# Antibody design against a Peptoniphilus ACT domain-containing protein

Target: MKAVINIVGKDKVGIVHKSTGLLVKYGINIVDINQTIIDGYFNMIMIVDISKMSGSFDDLIHDYGKLEREIEVKIKVMHEDIFNAMHII

Starting antibody Fv, each chain numbered sequentially: VH: QVQLQQSGPGLVKPSQTLSLTCGISGDSGSGSIEAWNWLRQSPSRGLEWLGRTFQYDEWFNDYAVSMKSRITINPDTSRNQFSLQLNSVTPEDTAVYYCARIRFSGGGFGEDPDPVWGRGTLVTVSS VL: QSVLTQPPSASGTPGQRVTISCSGSSSNIGYSDVNWYQQVPGKPPKLLIYYDDSRPSGVSDRFSGSKSGTSASLAISGLQSEDEADYYCEAWDIPTGDTVFGGGTKLTVL

The predicted pose of the binder on its target:
Amino acid sequence: MKAVINIVGKDKVGIVHKSTGLLVKYGINIVDINQTIIDGYFNMIMIVDISKMSGSFDDLIHDYGKLEREIEVKIKVMHEDIFNAMHII
Amino acid sequence: QVQLQQSGPGLVKPSQTLSLTCGISGDSGSGSIEAWNWLRQSPSRGLEWLGRTFQYDEWFNDYAVSMKSRITINPDTSRNQFSLQLNSVTPEDTAVYYCARIRFSGGGFGEDPDPVWGRGTLVTVSS
Amino acid sequence: QSVLTQPPSASGTPGQRVTISCSGSSSNIGYSDVNWYQQVPGKPPKLLIYYDDSRPSGVSDRFSGSKSGTSASLAISGLQSEDEADYYCEAWDIPTGDTVFGGGTKLTVL
Repeated sequence: MKAVINIVGKDKVGIVHKSTGLLVKYGINIVDINQTIIDGYFNMIMIVDISKMSGSFDDLIHDYGKLEREIEVKIKVMHEDIFNAMHII
Repeated sequence: QVQLQQSGPGLVKPSQTLSLTCGISGDSGSGSIEAWNWLRQSPSRGLEWLGRTFQYDEWFNDYAVSMKSRITINPDTSRNQFSLQLNSVTPEDTAVYYCARIRFSGGGFGEDPDPVWGRGTLVTVSS
Repeated sequence: QSVLTQPPSASGTPGQRVTISCSGSSSNIGYSDVNWYQQVPGKPPKLLIYYDDSRPSGVSDRFSGSKSGTSASLAISGLQSEDEADYYCEAWDIPTGDTVFGGGTKLTVL
């Protein structure tokens, strides 16, 4: 079972550290990570394995919501299945 | 029968803002999970996804990387509409623009997709 | 350039089976489910296949999808004149976070 975490905003020191730190808190492994910085805008997408995570997925979403406000970026956290459904048009 | 009605100008001058709206008529569904997309199509670039808006706990907008600095998509749920604004257009933005809504009638995301597309609006960017 | 590569054209005769390929990478087709769209001239695209191989209600079982590695394929069996259309593959692309389409394949029924 996997999730997608997308982080977008103005580039700031520590975005990668803080965002991946939440994964450590829940014991979540990164399956893939892609980062692009274009004209000072940070865009990162993480595919993570939540099959053995501690805590609940709702707790993870809540913690990323707090981080979103703390570092003033947009963070989207979804189960992989919801994400895959969303690109159907 | 559900239909998407697109409206907006067919001619826009370079450096101006392209604005389109898409309204939904004939819709009788309730409790459905939905996402709304804007796309465009031109002979030189083919079919391009521009962005989407949807609600999952909160409203999310996803924009194509190439468009992020210029694009805004806004839902207007009270009017059953959603809009596209694309700033600072150039002739390379000339295309047929489509709105599309995907609804999942099976009770969960990805279950029984029920897509509907607008008929398209040709927008020409020229002096 | 399209992130997903399709042949620009394909052809077949009525009753034949034709396939249309879509090539990508491990960061799009290799990860993402692939969707397919049919576009008849003068009309908007129509969802034909979702989740690699599923058909929406109302789509003929003559259409089938498959995926292997970083390539996807649309097959049309029992080819009919109304199948003459443009066909697009679509997937999510990890490096950009975008929904991306192939360049399209124009199918001619001879």

All structures here are computed, and every verdict on binding comes from a predicted interface score, not a measurement.

## The aromatic contacts

Problem: How does heavy-chain F54L with light-chain W92R compare with the start?

Solution: It is far inferior by the score and yields no reliable pose. Originally, Phe54 (CDR-H2) rests on target Lys76, Met78 and Met86, and Trp92 (CDR-L3) on target Ile45, Ile47, Phe83 and His87. Losing either ring could be costly, and arginine seems ill-suited to such a hydrophobic patch.

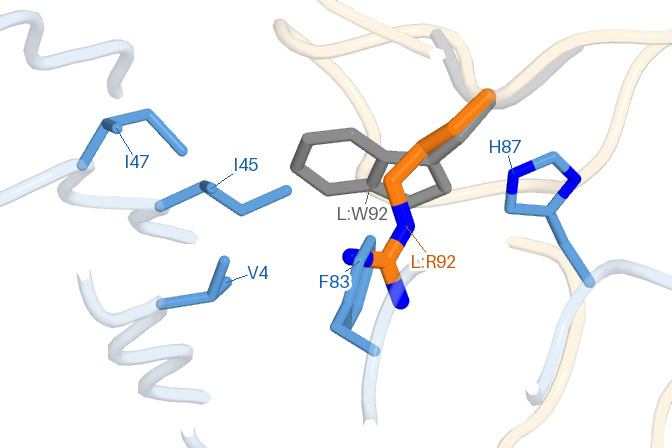
Light-chain W92R overlaid near target Ile45, Ile47, Phe83 and His87, with the old side chain gray, the new orange and the target blue. Each close-up shows one of several predicted models, with close polar atoms joined by dashes; the discussion ignores those that don't recur across predictions.

Problem: What about heavy-chain F104I with light-chain Y31K?

Solution: The design is superior by the score and is carried forward. In CDR-H3, Phe104 touched only target Ala85, whereas isoleucine also reaches Ile82 and Met86. In CDR-L1, Lys31 trades tyrosine's contacts with target Ile47 and Glu80 for a salt bridge to Asp32. Either change could explain the gain.

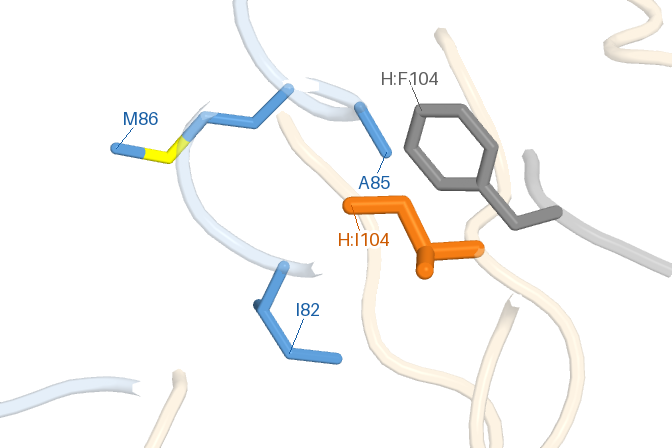
Heavy-chain F104I beside target Ile82, Ala85 and Met86.

## CDR-H2 and the CDR3 loops

Problem: How does heavy-chain E58R with light-chain T99D fare?

Solution: Superior by the score, it becomes the best design so far. Glu58 paired with target Lys74 but sat near the like-charged Glu68. Arginine forms a salt bridge with that glutamate and hydrogen-bonds to the target's Ile75 backbone. In CDR-L3, Asp99 keeps threonine's contact with target Ile89 and adds a hydrogen bond to His87. Both changes plausibly help.

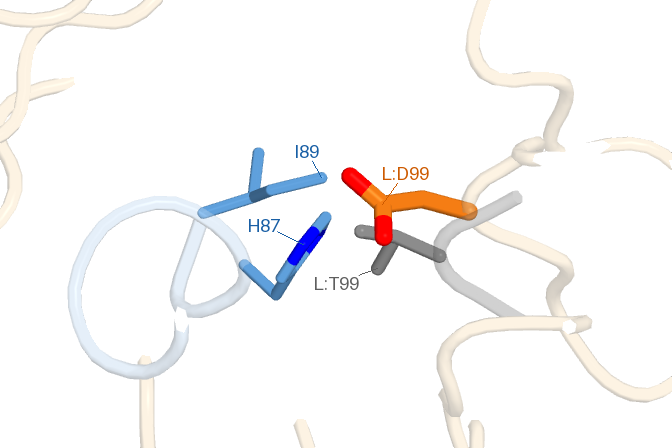
Light-chain T99D beside target His87 and Ile89.

Problem: What follows from heavy-chain I102S/I104F in CDR-H3?

Solution: The score rates it far inferior, and no dependable pose emerges. Ile102 only grazed target Ala85, Met86 and Ile88, but polar serine may leave a gap there. Phe104 undoes isoleucine's broader packing, although the starting design accommodated that ring.

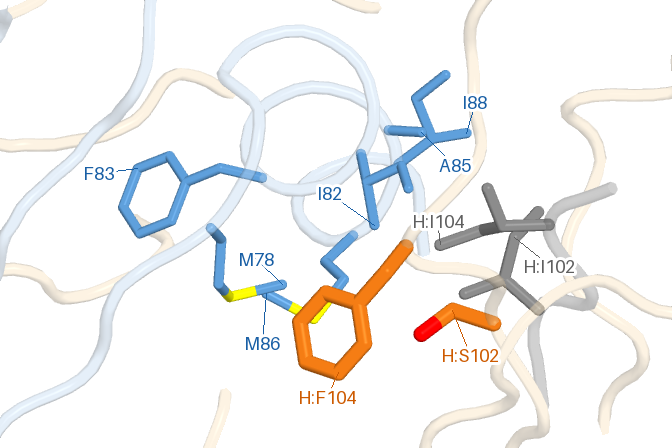
Heavy-chain I102S/I104F overlaid near target Ile82, Ala85, Met86 and Ile88.

Problem: What does light-chain T96Y/D99W do in CDR-L3?

Solution: This design is far inferior by the score, with its placement uncertain. Thr96 lay at the fringe of target Ile38 and Asn43, while Asp99 bonded to target His87. Two large rings may crowd the loop.

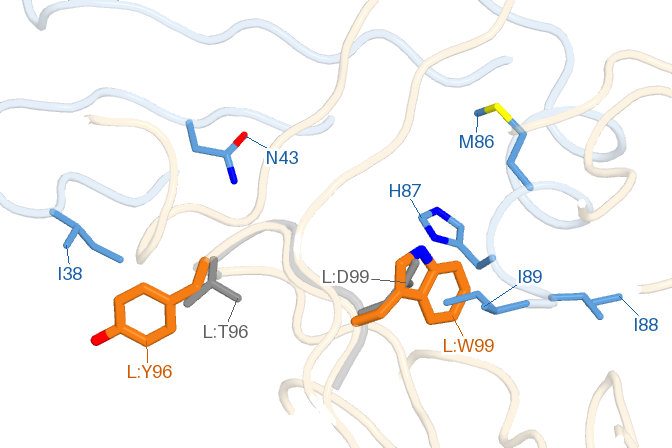
Light-chain T96Y/D99W overlaid near target Ile38, Asn43, His87 and Ile89.

Problem: Does heavy-chain I104V/G108L make a difference?

Solution: The score is essentially level, so the best design so far stands. Val104 covers target Ile82, Ala85 and Met86 as isoleucine did, suggesting that either branched side chain fits. Leu108, like glycine, only brushes target Asp81.

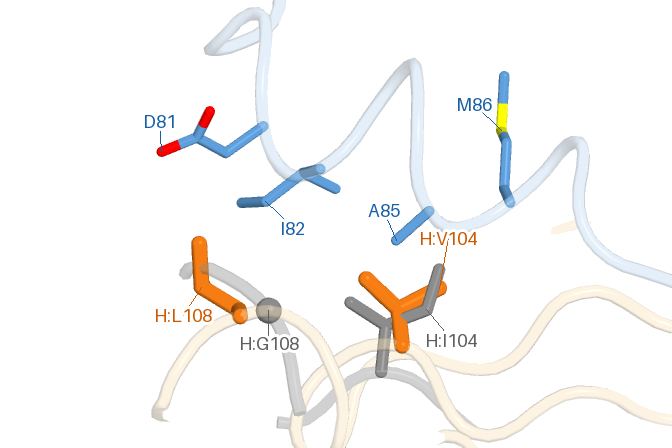
Heavy-chain I104V/G108L beside target Asp81, Ile82, Ala85 and Met86.

Problem: Where does heavy-chain R58E/P115E rank?

Solution: It is inferior by the score. Glu58 again faces target Glu68, and arginine's salt bridge and backbone hydrogen bond disappear. In CDR-H3, Glu115 loses most of proline's contact with target Ile89. Charge repulsion is a likely contributor, though it is not isolated.

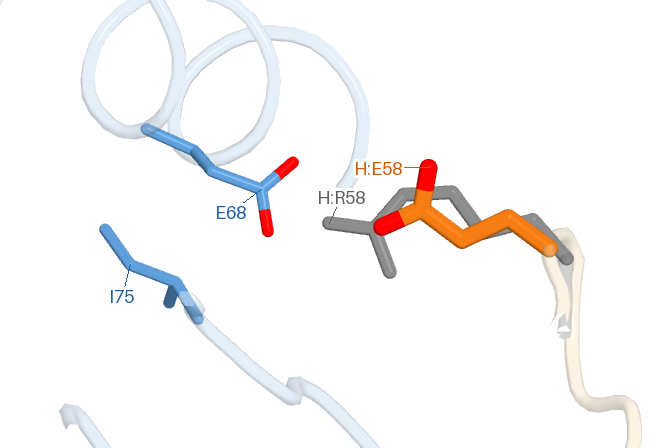
Heavy-chain R58E beside target Glu68 and Ile75.

Problem: How does heavy-chain Y56F/I102V compare?

Solution: By the score, this design is inferior. Phe56 in CDR-H2 still lies against target Met78 and Ile82 but lacks tyrosine's hydrogen bond to the His79 backbone. Val102 gains firmer contact with target Ile88, so the missing hydroxyl is the more evident suspect.

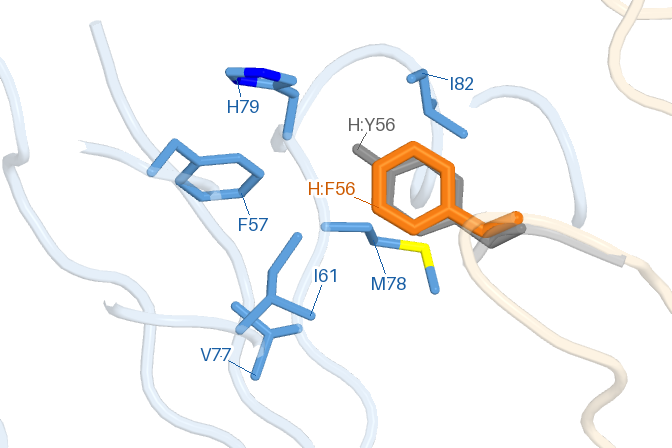
Heavy-chain Y56F beside target Met78, His79 and Ile82.

## Around the target's C-terminal residues

Problem: What happens with light-chain Y51Q/W92F?

Solution: The design is superior by the score and replaces the best design so far. Phe92 keeps tryptophan's contacts with target Ile45, Phe83 and His87. In CDR-L2, Gln51 still touches target Ile88 but gives up Asn84 and a hydrogen bond to the Ala85 backbone. Elsewhere, heavy-chain Arg52 gains a bond to target His87, and light-chain Asn35 meets target Ile88. Smaller side chains may let the interface settle, since their own contacts do not explain the gain.

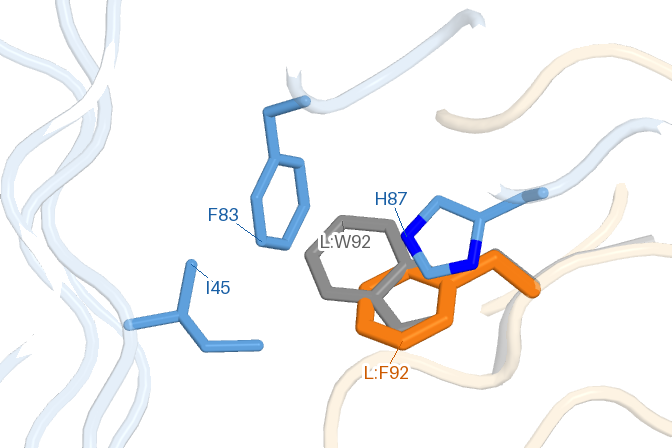
Light-chain W92F beside target Ile45, Phe83 and His87.

Problem: What is the effect of heavy-chain N37V with light-chain Q51G?

Solution: The result is inferior by the score. Val37 in CDR-H1 meets target Ile89 more fully than asparagine did, but Gly51 has no side chain to reach target Ile88. Light-chain Asn35 also loses its hold on target Ile88 and the His87 backbone. These losses may outweigh the new packing.

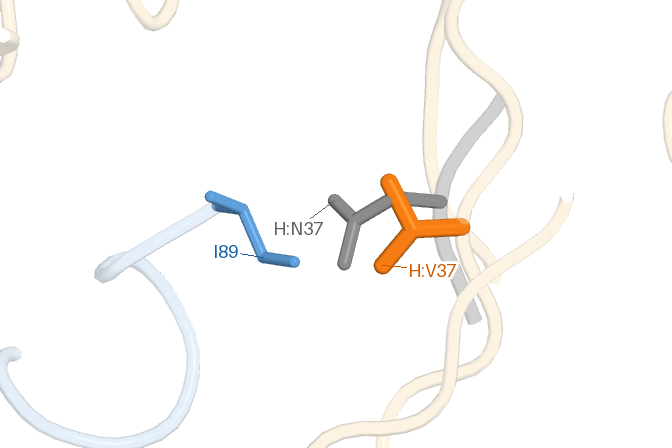
Heavy-chain N37V beside target Ile89.

Problem: How does heavy-chain D57L with light-chain F92N do?

Solution: The score places it far below the best design so far. Leu57 in CDR-H2 touches target Ile61 just as aspartate did. Small, polar Asn92 keeps target His87 but loses Ile45 and Phe83, which probably leaves that hydrophobic patch poorly covered.

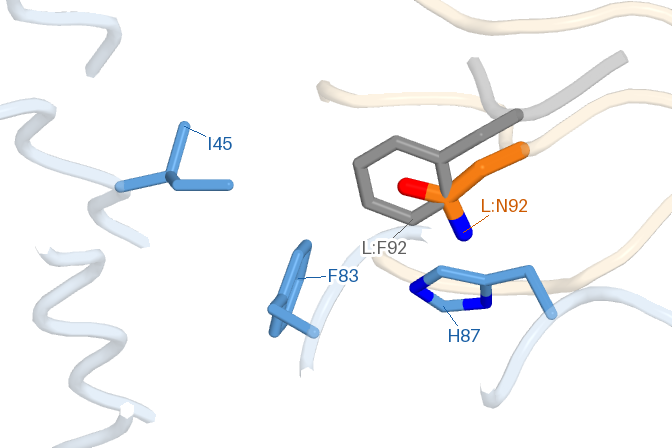
Light-chain F92N beside target Ile45, Phe83 and His87.

Problem: And heavy-chain F60W with light-chain D99Y?

Solution: Neither superior nor inferior by the score, it is not carried forward. In CDR-H2, Trp60 adds target Ile75 to phenylalanine's contact with Lys76. Tyr99 preserves the hydrogen bond to target His87 and the contact with Ile89, so a ring can fit here. Heavy-chain Arg52 and Arg58 each lose a hydrogen bond, perhaps offsetting any gain.

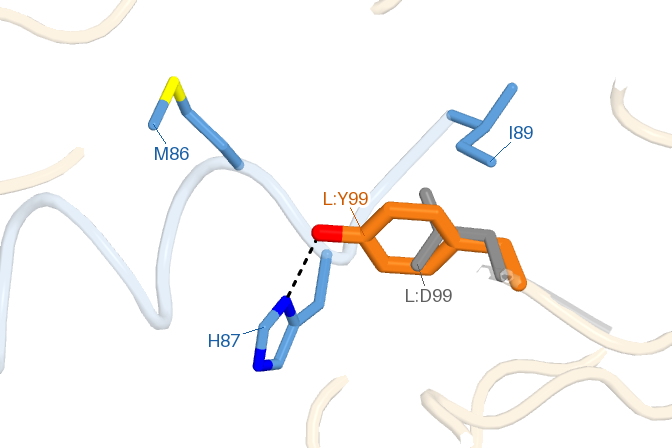
Light-chain D99Y beside target Met86, His87 and Ile89.

Problem: What comes of heavy-chain R58F with light-chain F92A?

Solution: It proves far inferior by the score. Phe58 can make neither arginine's salt bridge to target Glu68 nor its bond to the Ile75 backbone. Ala92, like asparagine, keeps target His87 but misses Ile45 and Phe83. Both losses probably matter.

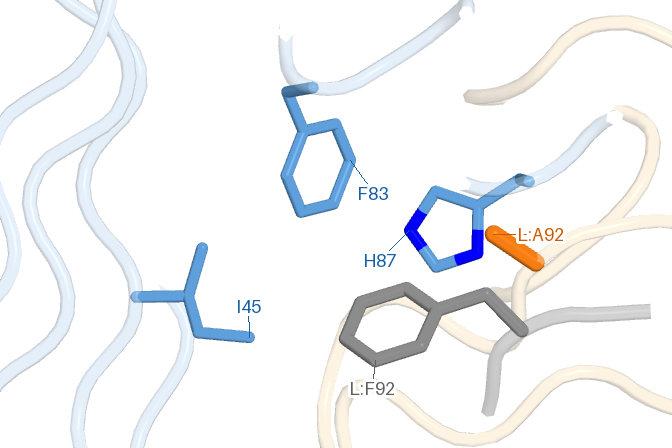
Light-chain F92A beside target Ile45, Phe83 and His87.

## CDR-H1 and the CDR3 loops

Problem: How does heavy-chain I33L with light-chain D99Y rank?

Solution: The design is far inferior by the score and has no trustworthy pose. Ile33 in CDR-H1 rested against target Ile82. Because Tyr99 was tolerated alongside Trp60, suspicion falls on leucine, whose different branching may fit poorly.

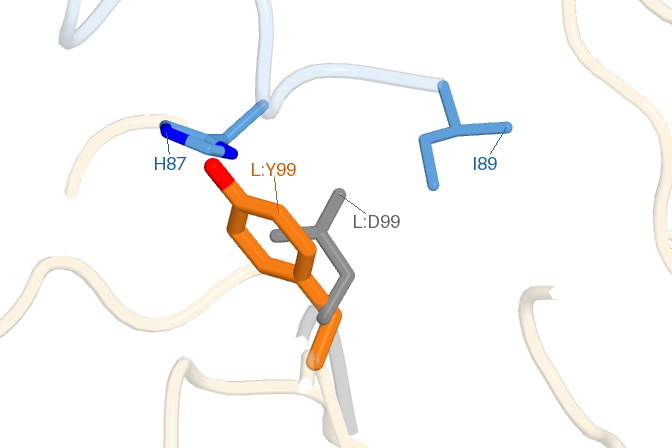
Light-chain D99Y overlaid near target His87 and Ile89.

Problem: What about heavy-chain I33L/I102F?

Solution: Again the score is far inferior and the pose unresolved. Ile102 lay against target Ile88, where phenylalanine may be too bulky. Leu33 now appears in two designs without a reliable pose, which strengthens the suspicion without proving it.

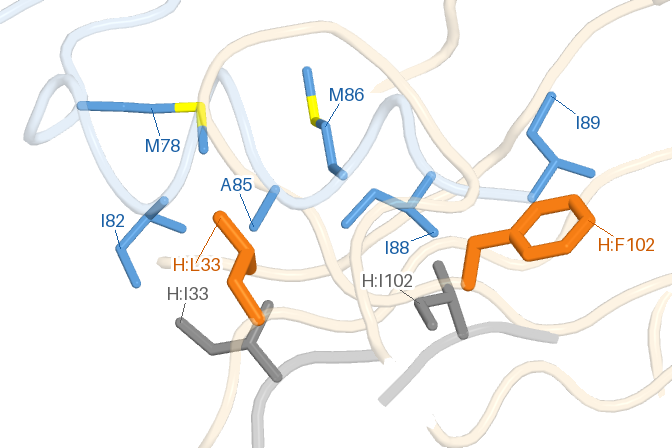
Heavy-chain I33L/I102F overlaid near target Ile82, Ala85, Met86 and Ile88.

Problem: How does heavy-chain P115L with light-chain P95Y fare?

Solution: By the score, it is far inferior. Leu115 contacts target Ile89 more fully than proline did. In CDR-L3, however, Tyr95 touches target Asn34 and loses the backbone hydrogen bonds that Pro95 made to Thr36 and Asn43. Light-chain Asp99 also loses its bond to target His87. Proline's rigidity may have held this loop in shape.

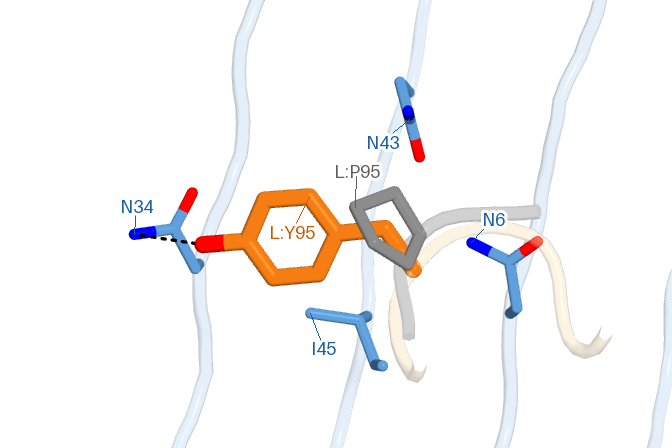
Light-chain P95Y beside target Asn34, Asn43 and Ile45.

## The whole interface

The best design overall carries heavy-chain E58R/F104I and light-chain Y31K/Y51Q/W92F/T99D. It is far superior to the start by the score, and its interface is predicted with confidence.

Final sequence: VH: QVQLQQSGPGLVKPSQTLSLTCGISGDSGSGSIEAWNWLRQSPSRGLEWLGRTFQYDRWFNDYAVSMKSRITINPDTSRNQFSLQLNSVTPEDTAVYYCARIRISGGGFGEDPDPVWGRGTLVTVSS VL: QSVLTQPPSASGTPGQRVTISCSGSSSNIGKSDVNWYQQVPGKPPKLLIYQDDSRPSGVSDRFSGSKSGTSASLAISGLQSEDEADYYCEAFDIPTGDDVFGGGTKLTVL

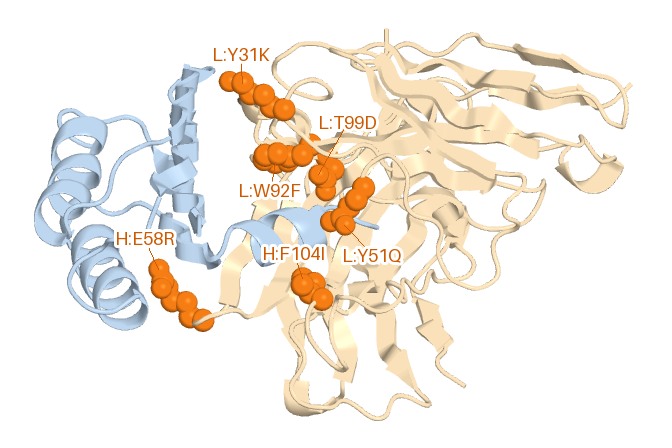
The final complex, with the target pale blue, the antibody pale orange and the changed side chains as orange spheres.

The predictions favor close hydrophobic packing around the target's C-terminal stretch. Target Ile82, Ala85 and Met86 suit isoleucine or valine at heavy-chain 104, with isoleucines retained at heavy-chain 33 and 102. Target Ile88 and Ile89 lie against aromatic and aliphatic framework residues from both chains. Target Ile45 and Phe83 call for an aromatic ring at light-chain 92, phenylalanine in the best design.

Among polar contacts, the predictions favor heavy-chain Arg58 opposite target Glu68, light-chain Lys31 opposite target Asp32, and a hydrogen-bonding partner for target His87 at light-chain 99. They also favor keeping heavy-chain Phe54 and Tyr56 against target Met78, and light-chain Pro95 beside target Thr36 and Asn43.

The changes to avoid, by these predictions, are an acid facing target Glu68, a small or charged residue at light-chain 92, glycine at light-chain 51, leucine at heavy-chain 33, and serine or phenylalanine at heavy-chain 102. All changes were made in pairs, so each single-position preference remains an inference.